Engineer: The target is ribosomal protein uL6 of Staphylococcus aureus, part of the large subunit. Where does our 70-residue minibinder sit on it?

Target: MSRVGKKIIDIPSDVTVTFDGNHVTVKGPKGELSRTLNERMTFKQEENTIEVVRPSDSKEDRTNHGTTRALLNNMVQGVSQGYVKVLELVGVGYRAQMQGKDLILNVGYSHPVEIKAEENITFSVEKNTVVKVEGISKEQVGALASNIRSVRPPEPYKGKGIRYQGEYVRRKEGKTGK

Starting binder: DEEERAYYQKKHKKMTKKQLYRLYYIYFQRYEVLEAGAEDASEAEKREMRFLDMQFELIFDTLNEINKAQ

Backbone model:
Amino acid sequence: MSRVGKKIIDIPSDVTVTFDGNHVTVKGPKGELSRTLNERMTFKQEENTIEVVRPSDSKEDRTNHGTTRALLNNMVQGVSQGYVKVLELVGVGYRAQMQGKDLILNVGYSHPVEIKAEENITFSVEKNTVVKVEGISKEQVGALASNIRSVRPPEPYKGKGIRYQGEYVRRKEGKTGK
Amino acid sequence: DEEERAYYQKKHKKMTKKQLYRLYYIYFQRYEVLEAGAEDASEAEKREMRFLDMQFELIFDTLNEINKAQ
Repeated sequence: MSRVGKKIIDIPSDVTVTFDGNHVTVKGPKGELSRTLNERMTFKQEENTIEVVRPSDSKEDRTNHGTTRALLNNMVQGVSQGYVKVLELVGVGYRAQMQGKDLILNVGYSHPVEIKAEENITFSVEKNTVVKVEGISKEQVGALASNIRSVRPPEPYKGKGIRYQGEYVRRKEGKTGK
Repeated sequence: DEEERAYYQKKHKKMTKKQLYRLYYIYFQRYEVLEAGAEDASEAEKREMRFLDMQFELIFDTLNEINKAQ
């Protein structure tokens, strides 16, 4: 069997991957994730690697193979290294604060916006303007960070709003502002 | 100055959480109007913007204390 090396997922020594058919459980130092993967995929597990195997070369199977490999790799990385998204509040009068484990956003509405901490999610706030979303699920962290940004997306005139750290915001020169 | 800040801080501590958020919103709406005209702002308007900026700081300091106590 020729080894191409492009479809193999390396498993860190502190991560354990267990399959029950297509139901996978991934356990590591930061926690545990489980998921049922595409039923057509099979898995070859070696001591320190996993290969996702597709049943055919059809377009659907190639697409699902790539997706399945990415999902499994994300689970391995999540329980070992974790995921973080960093957001910035830009604008006078915009503030983020913690309320217990939950996040409170004051971004110009007549009431605060509360973002509840979900299972396996940790919020933190620095200087009332930098929000970190940390967790073991890449999808969960990404979705929650996207929801936070959507509360008040950056506007093109002053750049006010919530943005991802390093996000480019297109600016317009405005004579009327607002 | 420190006396002005202490005066408003004392006033804010007598307010409810709901009242503080309402005050914040009123000040925020005013600040946005002033900010839109900032290139041509009078000295009085510039002083008002600094006053509102101070108010945001004090309001959020008080809200932070209330939120931590819960």

Analyst: Its helices 2 and 3 lie across target strands carrying Arg95, Gln97, Gln99 and Asn106, and loops including Val92 to Tyr94, Gly108 to Ser110, Pro112, Lys158 and Lys160. All structures and shifts in binding here are computed, not measured. Each mutant is compared with the template, the best design so far.

Engineer: Does F60W, in helix 3, undermine what the template already does well?

Analyst: Yes, predicted binding falls. The binder's Phe60 rests against the target's Gly93, Arg95 and Asn106. Tryptophan loses Gly93, and new contacts elsewhere don't compensate. The larger ring may fit less well.

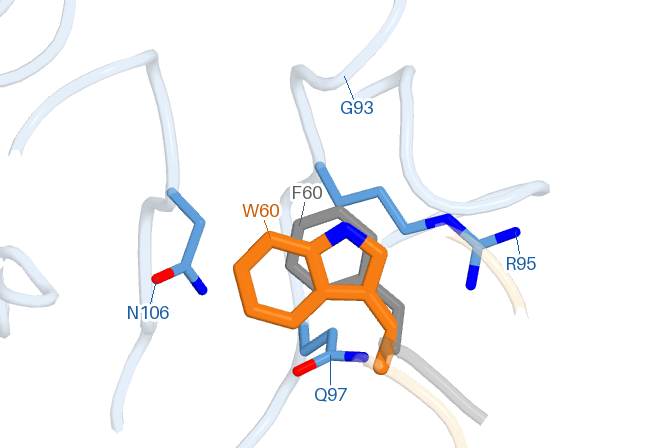
F60W, with the old side chain gray, the new one orange, and target residues Gly93, Arg95, Gln97 and Asn106 blue. Throughout, dashed lines are the polar contacts of just the one model drawn; the text goes by what most predictions agree on, which may be fewer bonds.

Engineer: Any binding benefit from Q9E+Y25H+R47E?

Analyst: No predicted benefit, no harm. Binder positions 9 and 47 make no lasting target contact. In helix 2, Tyr25 covers the target's Gly108 to Ser110, while histidine reaches only Ser110. The binder's Glu32 also loses its salt bridge to target Lys160, with no net cost apparent.

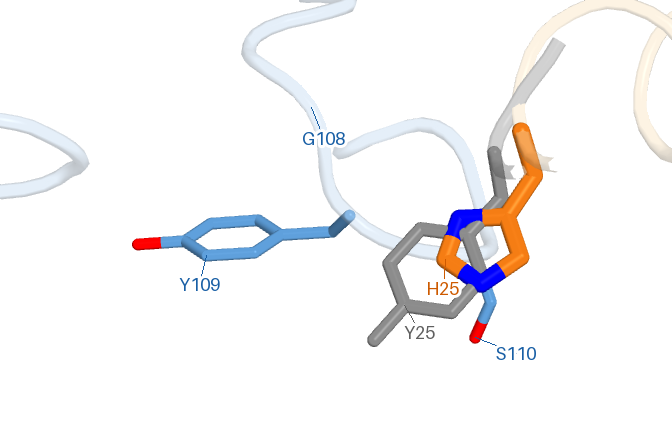
Y25H beside target Gly108, Tyr109 and Ser110.

Engineer: Would E32W+E57Y+F60L be a stronger or a weaker candidate?

Analyst: Weaker, by prediction. Trp32 trades the salt bridge for packing on target Glu155 and Lys160. Tyr57 hydrogen-bonds to the backbone of target Gly93, a residue Leu60 no longer reaches. No single change can be blamed.

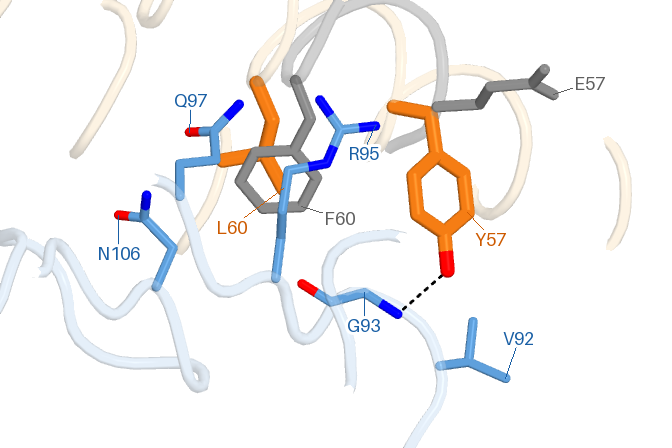
F60L and E57Y near target Gly93, Arg95 and Asn106.

Engineer: Which direction does binding move with N67I?

Analyst: Upward in the predictions, so this becomes the template. Both side chains pack from helix 3 against target Gln99. Isoleucine may offer a better nonpolar surface for that glutamine's methylene groups.

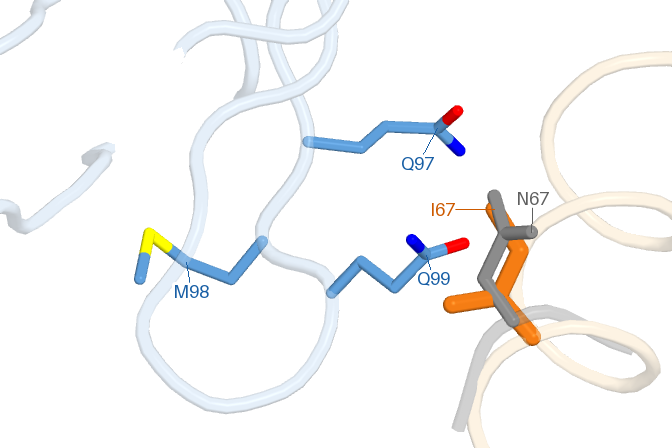
N67I beside target Gln97, Met98 and Gln99.

Engineer: What's the binding outcome of Y24Q?

Analyst: No meaningful shift is predicted. In helix 2, Tyr24 hydrogen-bonds to the target backbone at Gly93 and Gly108, whereas glutamine just grazes Asn106. The binder's Phe28 gains contact with Gly93, perhaps offsetting the loss. The template keeps tyrosine.

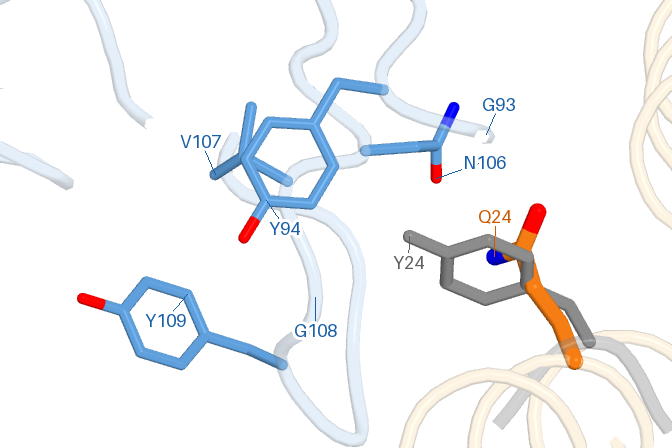
Y24Q near target Gly93, Asn106 and Gly108.

Engineer: With Y25S+E57Q+F60E, is binding tightened or loosened?

Analyst: Greatly loosened, the predictions say. The binder can't be placed reliably, so there are no new contacts to read. Removing the rings that lay on the target's Gly108 loop and Arg95 is a plausible cause.

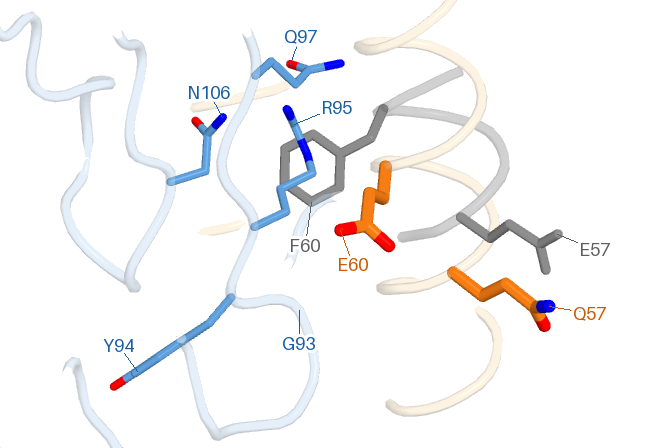
F60E and E57Q with target Gly93, Arg95, Gln97 and Asn106.

Engineer: Does E32D undermine the template?

Analyst: No, it's predicted to keep pace. Aspartate is shorter, but still forms the salt bridge from helix 2 to target Lys160.

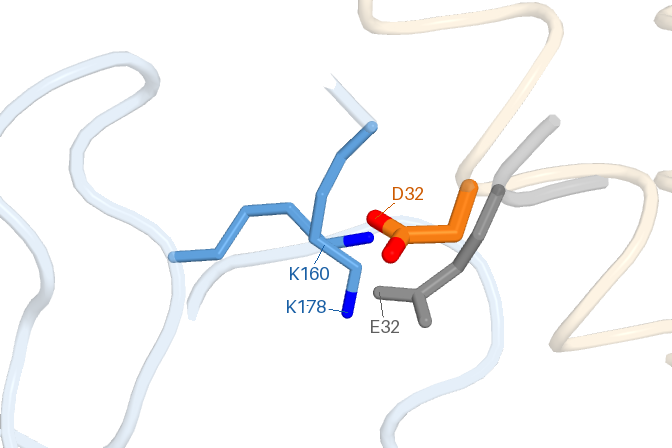
E32D with target Lys160 and Lys178.

Engineer: Any benefit from N64L?

Analyst: None. It's a predicted liability. In helix 3, Asn64 brushes target Gln97 and Met98, and leucine brushes only Gln97. These contacts explain little, though a greasy side chain may suit this polar spot poorly.

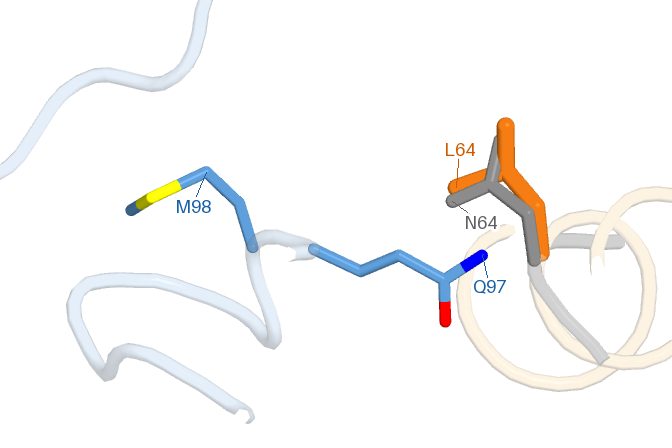
N64L beside target Gln97 and Met98.

Engineer: Would E32Y make a stronger or a weaker candidate?

Analyst: Weaker, as modelled. Tyrosine gives up the salt bridge to target Lys160 and hydrogen-bonds to Lys178 instead, while the binder's Tyr24 loses packing on target Gly108. An earlier mutant lost that bridge harmlessly, so the ring's bulk may matter as well as the missing charge.

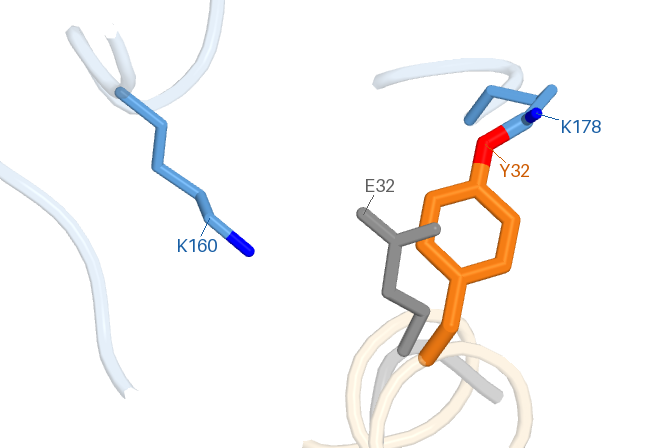
E32Y with target Lys160 and Lys178.

Engineer: Which way does binding move with Y24Q+D40N+E57D?

Analyst: Upward, by prediction, and all three changes enter the template. In helix 3, Glu57 hardly reached target Arg95, but Asp57 forms a salt bridge with it. Gln24 again gives up the backbone hydrogen bonds, and binder loop position 40 has no stable contact either way. Since Y24Q alone was neutral, the bridge is a reasonable explanation, but E57D isn't isolated.

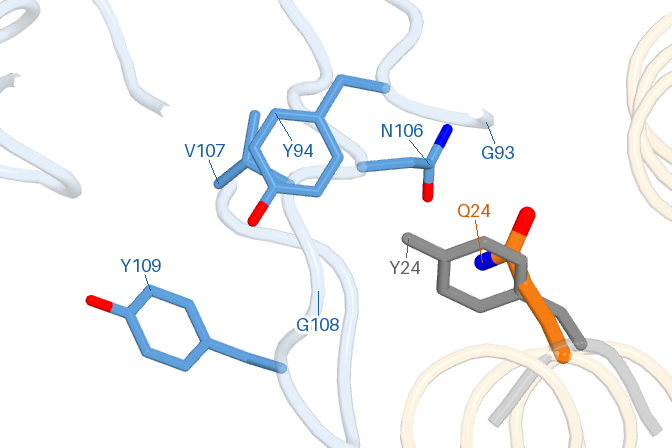
Y24Q with target Gly93, Tyr94, Asn106 and Gly108.

Engineer: What's the outcome of Y21M, in helix 2?

Analyst: A large reduction in predicted binding. Both residues lie against target Pro112, and the binder's Asn64 loses the hydrogen bond it makes to target Gln97 in this template. That hardly explains so large a drop. Aromatic rings stack well on proline, which flexible methionine may fail to imitate.

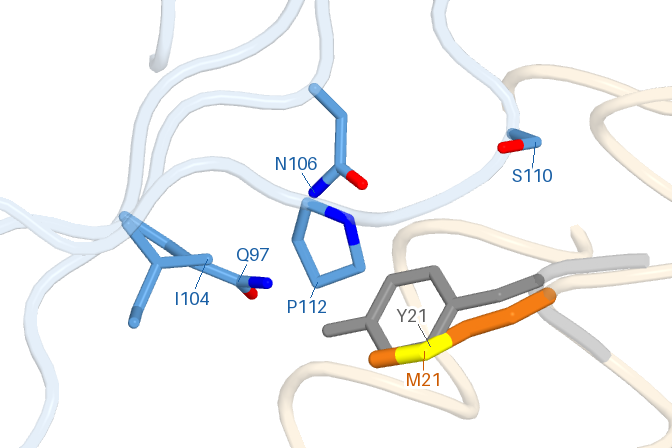
Y21M near target Ile104, Asn106, Ser110 and Pro112.

Engineer: Does I67Q tighten or loosen binding?

Analyst: It's expected to loosen it. Ile67 packs against target Gln97 and Gln99. Glutamine hydrogen-bonds to both, but its packing on Gln99 goes, as does the bond from binder Asn64 to Gln97. Isoleucine has now outdone both amides, suggesting that nonpolar contact is worth more here than hydrogen bonds that compete with water.

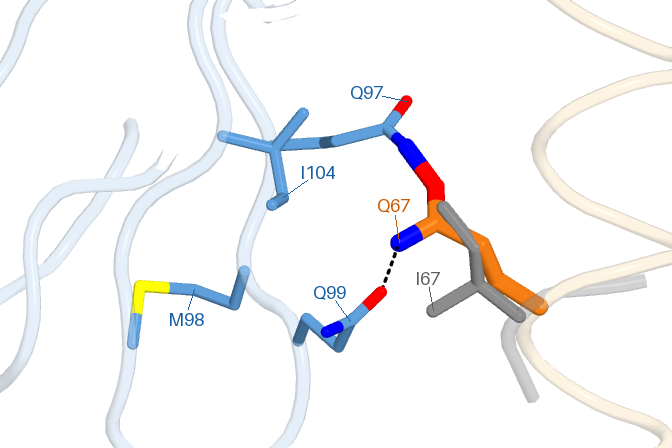
I67Q beside target Gln97, Gln99 and Ile104.

Engineer: Does Q24Y+Y25F+L63I undermine what the template does well?

Analyst: Yes, slightly, in the predictions. Tyr24 regains its bonds to the target backbone, Phe25 keeps tyrosine's contacts, and Ile63, like leucine, only skims target Gln97. However, binder Phe28 leaves target Gly93, and binder Phe60 stops packing against target Gln97 and Asn128. Those losses may outweigh the gains.

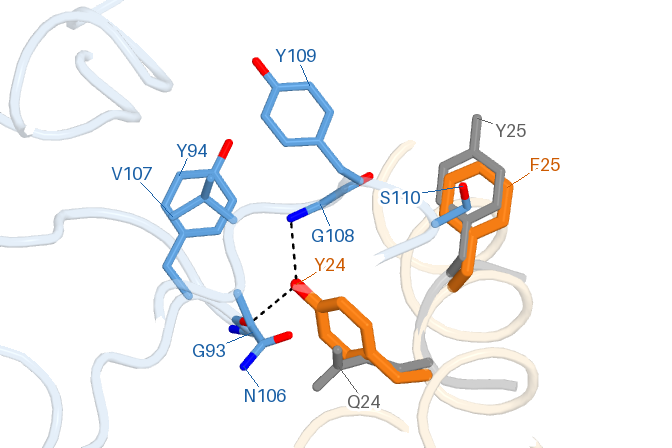
Q24Y and Y25F near target Gly93, Asn106 and Gly108 to Ser110.

Engineer: Any benefit from Y25F alone?

Analyst: Neither benefit nor harm is predicted. Phenylalanine loses target Gly108 but stays on Tyr109 and Ser110, so the hydroxyl looks dispensable.

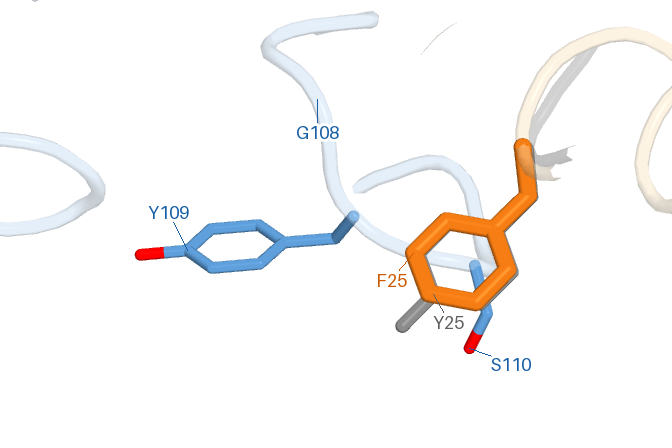
Y25F beside target Gly108, Tyr109 and Ser110.

Engineer: Would the A36Y mutant be stronger or weaker?

Analyst: Neither; its computed binding is equivalent. Ala36, in helix 2, has no persistent contact. Tyrosine hydrogen-bonds to target Glu155 and the Lys178 backbone, and lies against Lys158 and Thr176 to Lys178. Those last residues end the chain and may be too mobile to reward contact.

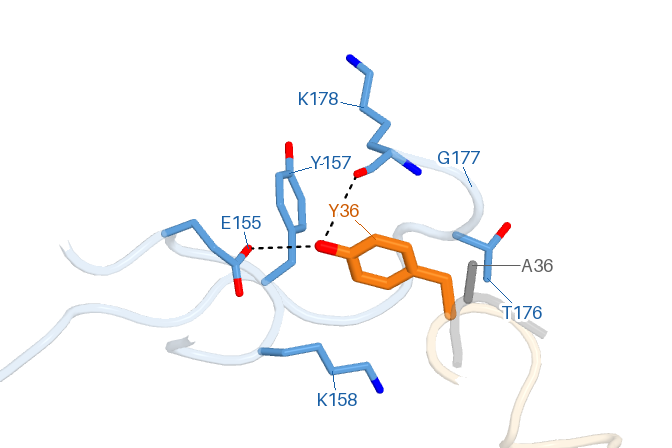
A36Y among target Glu155, Lys158 and Thr176 to Lys178.

Engineer: Where does binding go with K17Y+Q24T+Y25S?

Analyst: Sharply downward, by prediction, with no trustworthy placement of the binder. Of these helix 2 residues, only Tyr25 had substantial target contact. Both mutants containing Y25S fare very badly, which points to the lost ring, though neither isolates it.

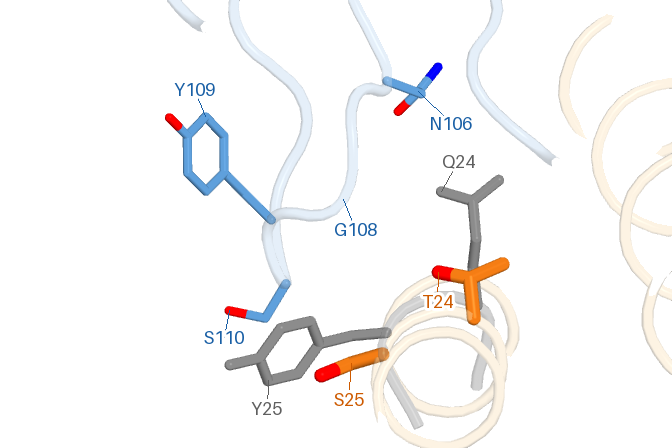
Y25S and Q24T with target Asn106 and Gly108 to Ser110.

Engineer: What's the binding outcome of N64S?

Analyst: A predicted improvement, and it joins the template. Asparagine and serine both hydrogen-bond to target Gln97, so the contacts don't show why. Given the leucine result, a small polar side chain may simply fit best.

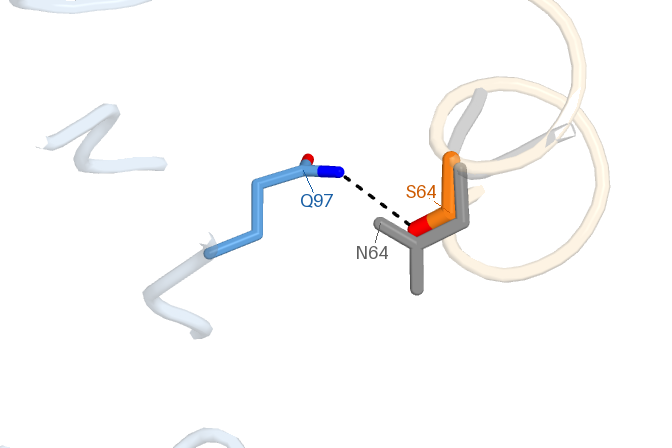
N64S beside target Gln97.

Engineer: Which design comes out best overall?

Analyst: The one carrying Y24Q+D40N+E57D+N64S+N67I. It's predicted to bind far better than the start, with a confidently modelled interface.

Final binder: DEEERAYYQKKHKKMTKKQLYRLQYIYFQRYEVLEAGAENASEAEKREMRFLDMQFDLIFDTLSEIIKAQ

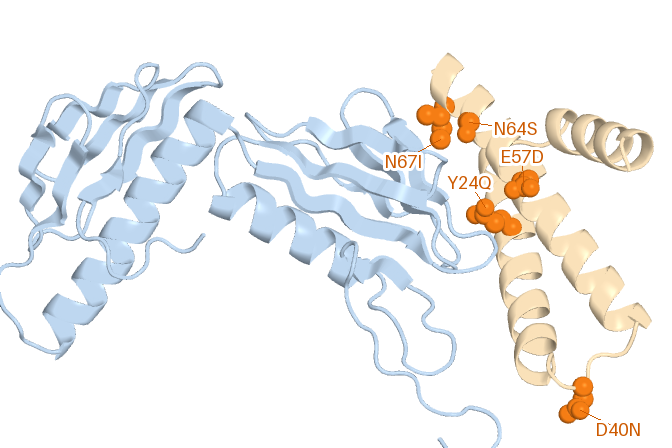
The final complex, with the target pale blue, the binder pale orange and side chains that differ from the start as orange spheres.

Engineer: So what does this target want from a binder?

Analyst: The predictions favor an aromatic face. On helix 2, that means Tyr21 against target Pro112, and a ring at position 25, whether tyrosine, phenylalanine or apparently histidine, by target Ser110. On helix 3, Phe60 lies over target Arg95 to Gln97. The binder's Phe28, Tyr31 and Phe56 cover the target's Val92 to Tyr94 loop, and its Glu35 pairs with target Lys160, though none of those four is varied.

Along the target's strands, they favor nonpolar Ile67 against Gln99, small polar Ser64 bonded to Gln97, and probably acidic Asp57 paired with Arg95. In the binder, they argue against methionine at 21, tryptophan at 60, leucine at 64, amides at 67, bulky rings at 32, and probably any loss of the rings at 25 and 60. Extra hydrogen bonds, as at 24, 36 and 67, don't by themselves improve predicted binding.